User: The target is a type III secretion system chaperone from Lacisediminimonas, possibly just one domain of it. How does this 70-residue minibinder sit on it?

Target: MSISLELAQMIVQELGPQTTEIDAVLQQDESNWVLMLEDESAITIEWASNPSRLVLSANLGRPGEGSQLPVYETLLSYNLLWQDTGGVRMAIDGPQGEVMLIYDLFDDHLTVADLQTVVLNLASIAGIWRDYVKKDNSTASLPPIGSESVHLRA

Starting design: NKKKGKYIMKVVRKDDDTVLLEGEFMFKLDSGETVEIIVTVEIPASSYSVDNVYKAFKKVREKYEKELLQ

The predicted pose of the binder on its target:
């Protein structure tokens, strides 16, 4: 079974009031929300069809001018490690665009507490990768990997 | 000390020239009562961004916190 738009709307509407780390929620339309977190970062939630799901994303910023190639190579390598990342994937928003962290959530029995756990874990992972993306990568190493998304839902 | 008056904002209508926004704020008074405040704001479409909307409604929240929790 897939999460319906109506269920998604109900769950996201309850999420903000019940989550200390969320300062505000902006509903942009019937199927798009932005969660404004206390640390001034944001998590975007979109309900999508075919298949019905929640698509959660975070903006990680743009690599420094001399660092695009090593950053993109790292992000592509990360996508290959799907067994270790819990299904989190990296993308860019067009040529030379912002780096995006994306996660698809397929659960027709999703609860507010489940979504809360996913959002907070995703925000933590996004913070780690955001620090990596903005660093001067002429001397940078890969982010610490032991804490990534292994158990987004637990 | 605690961020009370968490708020939910939504885009009610978006035209070529303007965006109509609605914010819902919930405040818990010292008496234990809960006050709900609903604010409607219309801004130029050129001013619309998630960040600008968030900052604008944050100021609204702060205004009402000062008036209601004093």

Model: All structures and binding outcomes here are computed predictions, not assay measurements. The binder's first strand runs along a target strand, with Tyr7, Met9 and Val11 making backbone hydrogen bonds to target Val25 and Gln27. Binder Val50 and Tyr54, on a helix, cover target Ala24, Leu26, Val34 and Met36, while binder Lys3 and Arg61 form salt bridges with target Asp23. This is the baseline until a variant is predicted to bind better.

User: K10E+Y48F: keep or toss, binding-wise?

Model: Toss; predicted binding worsens sharply. Lys10 lies against target Gln27, which glutamate only grazes. Phenylalanine lacks Tyr48's hydroxyl and loses the hydrogen bond to target Gln28, and Val50 leaves target Met36. Either substitution could be responsible.

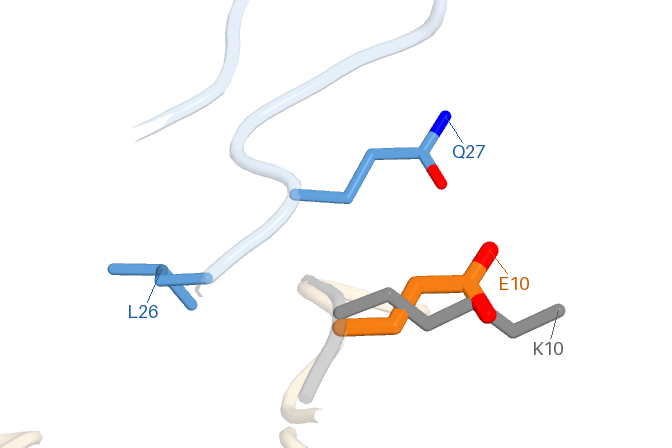
K10E beside target Leu26 and Gln27, with the old side chain gray, the new one orange and target residues blue. Here and below, any dashes link polar atoms that lie close in one sampled model; some don't hold up in repeat predictions, and the text doesn't count them.

User: Would Y54D be considered an affinity-maturing change?

Model: No, predicted affinity stays flat. Tyr54 hydrogen-bonds to target Asp23 and covers Ala24 and Met36. Aspartate retains only Met36 and brings a like charge near Asp23. Binder Met9 gains target Met36 as Val50 loses it and Leu26, which may partly compensate.

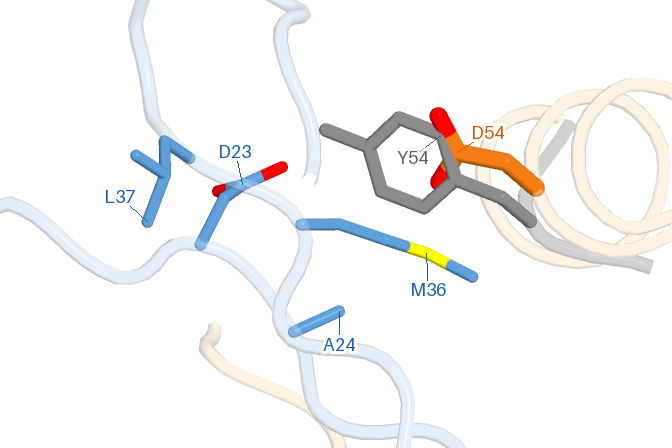
Y54D with target Asp23, Ala24, Met36 and Leu37.

User: Is the M9Y variant predicted to bind less well than the baseline?

Model: Yes, much weaker binding is predicted. Met9 pairs with the target strand and rests on its Leu26. With tyrosine, the binder cannot be placed reliably; perhaps a rigid ring cannot fit where flexible methionine does.

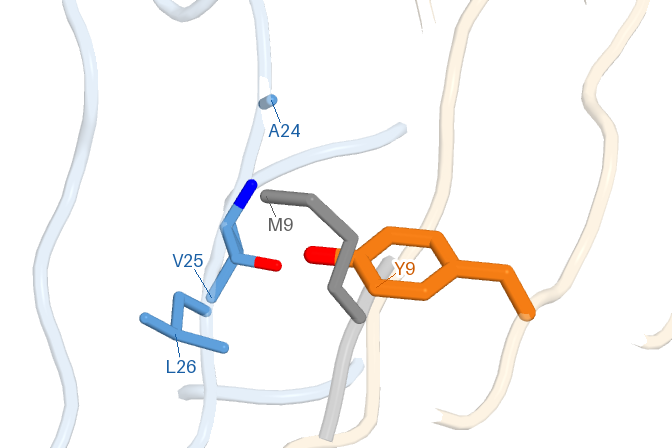
M9Y laid onto the baseline pose, near target Ala24, Val25 and Leu26.

User: Does K3L+R61F weaken or strengthen the association?

Model: Neither, as modelled. The salt bridges to target Asp23 vanish, as does Tyr54's hydrogen bond, and neither new side chain settles on the target. Binder Ile8 and Met9 gain contact with target Val25 and Met36, respectively. The charge pairs appear dispensable here, as exposed ones often are.

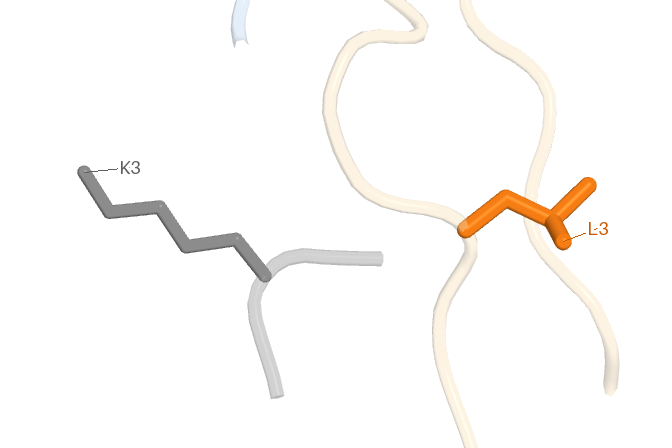
K3L with the old binder laid onto the new pose and no target residue close enough to draw.

User: Keep or toss M9K+Y48F?

Model: Toss; binding is predicted to fall steeply. Lys9 loses methionine's strand pairing and its contact with target Leu26, while Phe48 loses the bond to target Gln28. The binder moves and Val11 comes unpaired. A charge plausibly suits the hydrophobic Leu26 poorly, though the substitutions' effects cannot be separated.

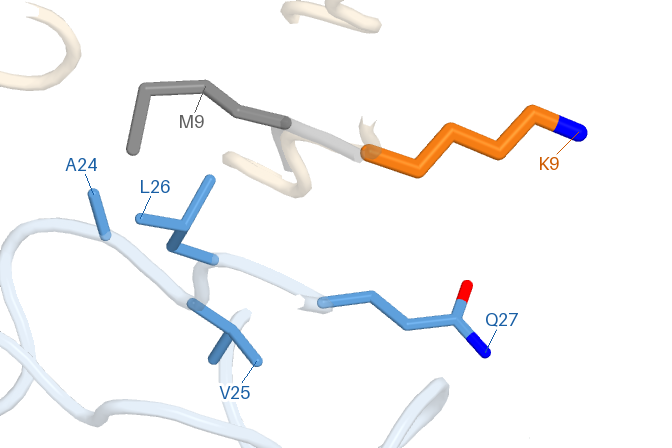
M9K beside target Ala24, Val25, Leu26 and Gln27.

User: Would K3Y+Y48H mature affinity?

Model: No, it erodes predicted affinity severely. Tyr3 gives up lysine's contacts with target Asp23 and Glu38, and His48 does not hold target Gln28. Binder Val11 also unpairs, and Val50 leaves target Leu26 and Met36. That wider loosening may matter, but neither substitution can be singled out.

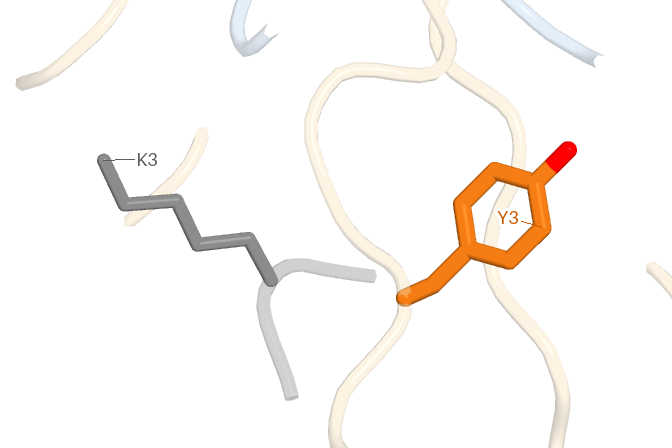
K3Y with the old binder laid onto the new pose and no target residue within drawing range.

User: Is K6M+V50P expected to bind less well?

Model: No; better binding is expected, and this becomes the baseline. Met6 trades lysine's hydrogen bonds to the target backbone at Thr19, Thr20 and Ile22 for nonpolar contact with Gly16 and Ala24, retaining Pro17. Pro50 keeps target Leu26 and Val34 but loses Met36, and Tyr7 gains a backbone bond to target Asp23. Snugger packing and longer strand pairing may explain the pair's gain.

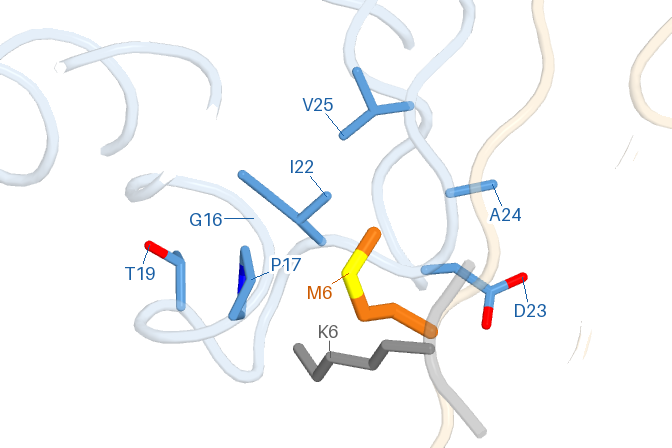
K6M among target Gly16, Pro17, Thr19, Ile22, Asp23, Ala24 and Val25.

User: Does Y48Q weaken or strengthen the association?

Model: It strengthens the predicted association and joins the baseline. Gln48 loses tyrosine's bond to target Gln28 and finds no lasting partner, so the benefit seems indirect. The binder's strand slips by a residue: Ile8 takes over Met9's pairing and its place on target Leu26, while Tyr7 engages target Gln13, Gln27 and Trp33. Met6 leaves target Gly16 and Pro17, and Lys2 moves in. Removing the ring may permit this arrangement.

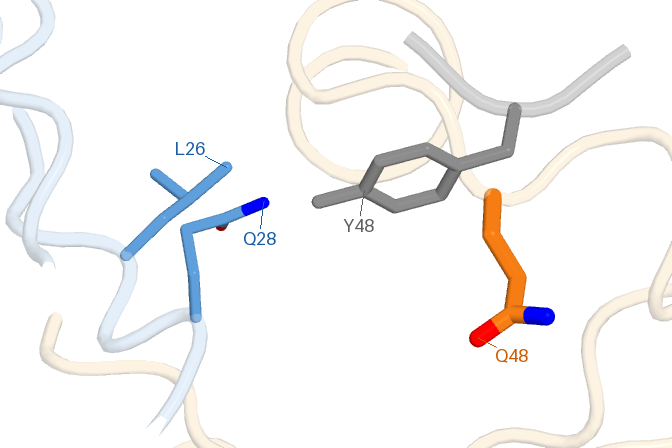
Y48Q near target Leu26 and Gln28.

User: K4R+Y7N: keep or toss?

Model: Toss; modelled binding is far worse. Position 4 has no persistent contact either way. Tyr7 covers target Gln13, Val25 and Gln27 and hydrogen-bonds to Gln27 and Trp33, whereas Asn7 merely brushes Ala24 and Val25. The strand slips back to pairing through Met9, and Lys2 detaches. The lost ring is the likelier cause, though this pair cannot prove it.

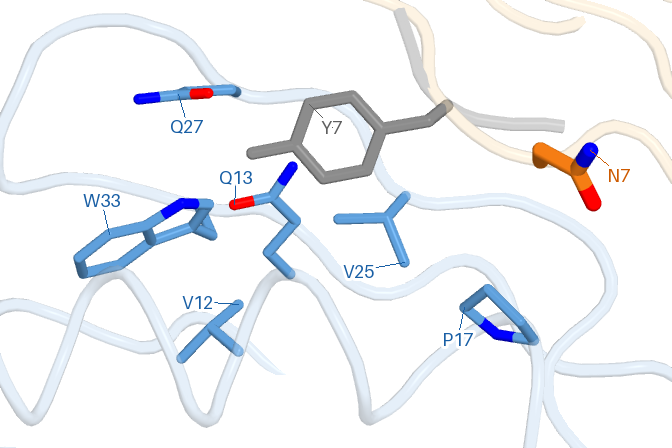
Y7N with target Val12, Gln13, Pro17, Val25, Gln27 and Trp33.

User: Is P50D+R61A an affinity-maturing change?

Model: No, predicted affinity drops heavily. Pro50 rests on target Val34 and Arg61 bridges to target Asp23; with both replaced, no dependable binding arrangement emerges. Aspartate beside a hydrophobic patch is a plausible culprit, but the lost salt bridge could contribute.

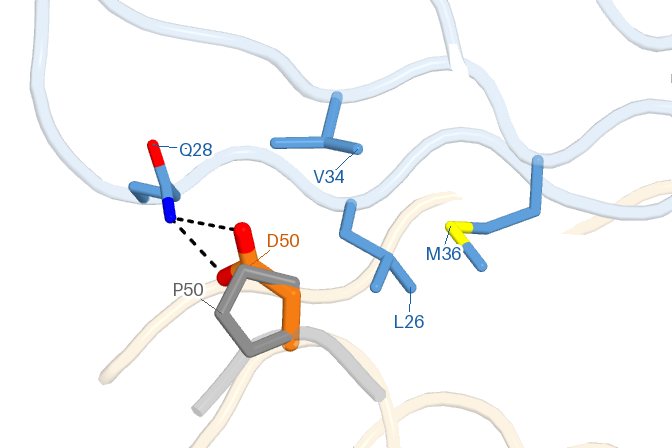
P50D near target Leu26, Gln28, Val34 and Met36.

User: Is weaker binding predicted for K2I+I8M?

Model: Yes, far weaker binding is predicted. Lys2 hydrogen-bonds to the target backbone at Gly16, Thr19 and Ile22, which isoleucine's side chain cannot do. Met8 turns from target Leu26 toward Gln13 and Val25, Met9 resumes the pairing, and Tyr7 loses target Gln13 and Gln27. Either substitution might unseat the strand.

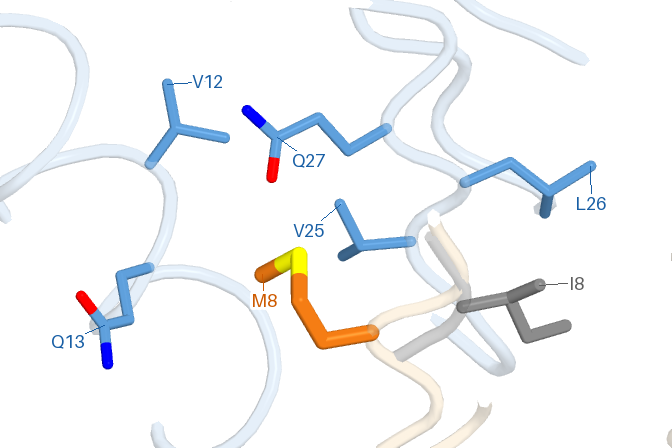
I8M with target Val12, Gln13, Val25, Leu26 and Gln27.

User: Does I8Q strengthen or weaken the association?

Model: It greatly weakens it, by prediction. Ile8 pairs with target Val25 and Gln27 and covers Leu26; glutamine instead bonds to the backbone of target Gln13. The binder shifts, with Met6 replacing Lys2 at target Gly16 and Pro17. Isoleucine's branched, strand-favoring hydrophobic side chain probably helps hold the alignment.

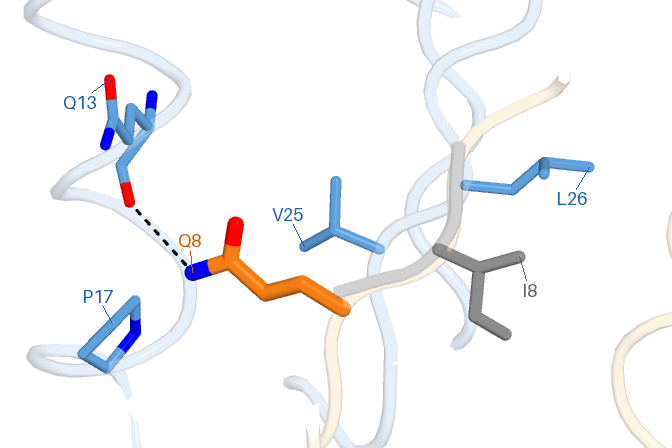
I8Q with target Gln13, Pro17, Val25 and Leu26.

User: Keep or toss M9I?

Model: Toss; computed binding is much worse. Met9 now only skims target Gln27, yet with isoleucine the binder's placement becomes uncertain. The contacts do not explain this sensitivity.

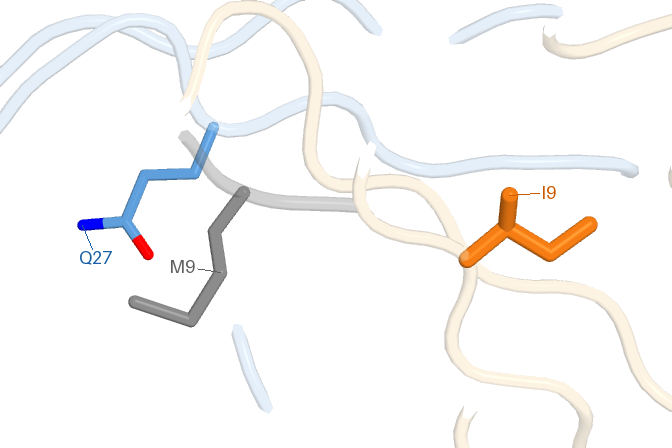
M9I laid onto the baseline pose, near target Gln27.

User: Would E65R count as affinity maturation?

Model: No, it sharply erodes predicted affinity. This helix position has no regular target contact with either side chain. The charge reversal might disturb the binder itself, but the contacts offer no explanation.

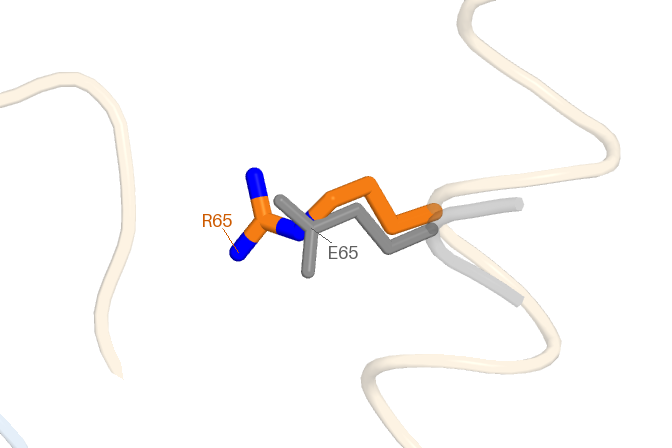
E65R, with no target residue near enough to draw.

User: Is Y7N alone expected to bind less well than the baseline?

Model: Yes, much weaker binding is expected. Asn7 bonds to the backbone of target Gln13 but loses tyrosine's hold on Val25, Gln27 and Trp33, and Lys2 lets go again. So Y7N suffices without K4R, suggesting that a small polar group cannot replace the ring's reach and surface.

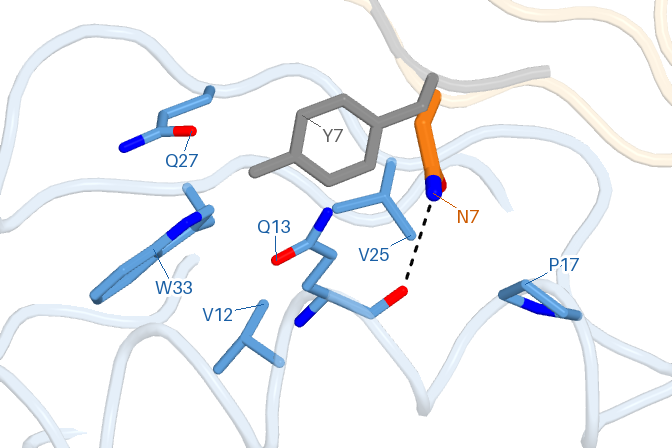
Y7N alone, with target Val12, Gln13, Pro17, Val25, Gln27 and Trp33.

User: Does I38T weaken or strengthen the association?

Model: Neither, in the prediction, so the baseline stands. Binder position 38, on the third strand, makes no sustained target contact either way, and threonine preserves isoleucine's strand-friendly branching.

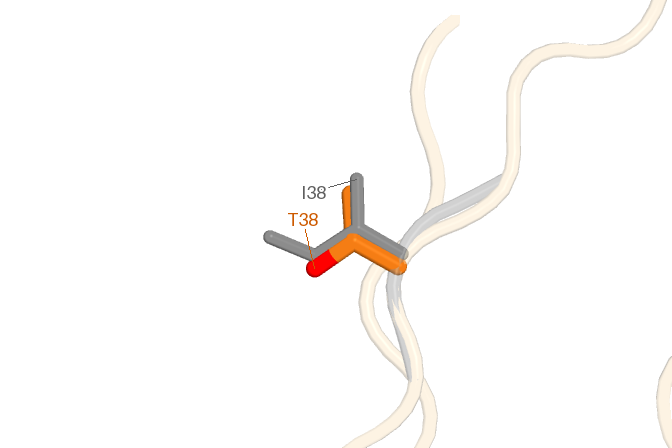
I38T, with no target residue close enough to show.

User: K2R: keep or toss?

Model: Toss; predicted binding worsens greatly. Lys2 nestles against target Gly16, Pro17, Thr19 and Thr20 while bonding to the backbone there. Arginine keeps the charge but none of these contacts, suggesting that the site suits lysine's compact amine better than a broad guanidinium group.

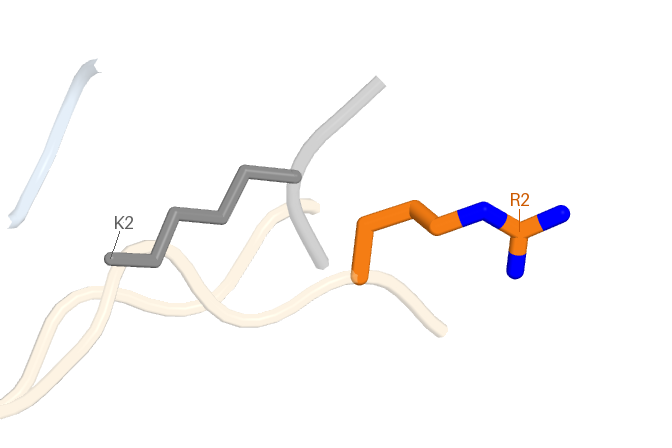
K2R with the old binder laid onto the new pose and no target residue close enough to draw.

User: Which design is best overall, and what does this target want?

Model: The best carries K6M+Y48Q+V50P. It is predicted to bind far better than the start, with a confidently modelled interface.

Final design: NKKKGMYIMKVVRKDDDTVLLEGEFMFKLDSGETVEIIVTVEIPASSQSPDNVYKAFKKVREKYEKELLQ

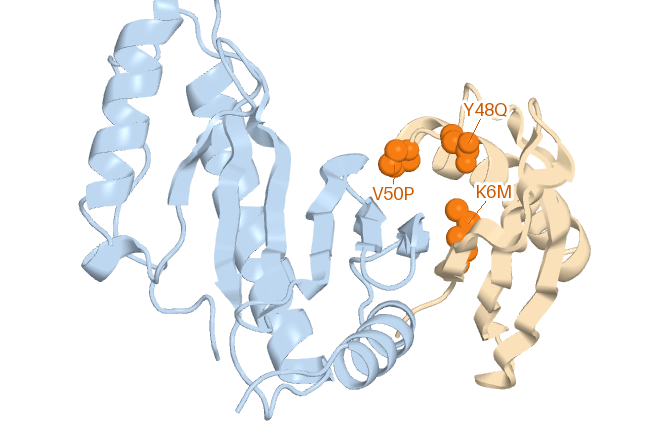
The final complex, with the target pale blue, the binder pale orange and side chains that differ from the start as orange spheres.

The predictions favor a binder strand paired with target Asp23, Val25 and Gln27 through Met6 and Ile8, whose hydrophobic side chains cover target Ala24 and Leu26. Between them, position 7 favors tyrosine, spanning target Gln13, Val25, Gln27 and Trp33. Position 2 favors lysine, bonding to the target backbone at Gly16, Thr19 and Ile22.

On the binder's helix, nonpolar Pro50 and Val53 cover target Val34 and Leu26. Tyr54 and Arg61 engage target Asp23, though both prove replaceable in the starting arrangement. Glutamine is favored over tyrosine at 48, apparently for the alignment it allows.

The predictions argue against asparagine at 7, glutamine at 8, arginine at 2 or 65, and replacing Met9. They also caution against aspartate at 50, although that evidence comes only from a paired substitution.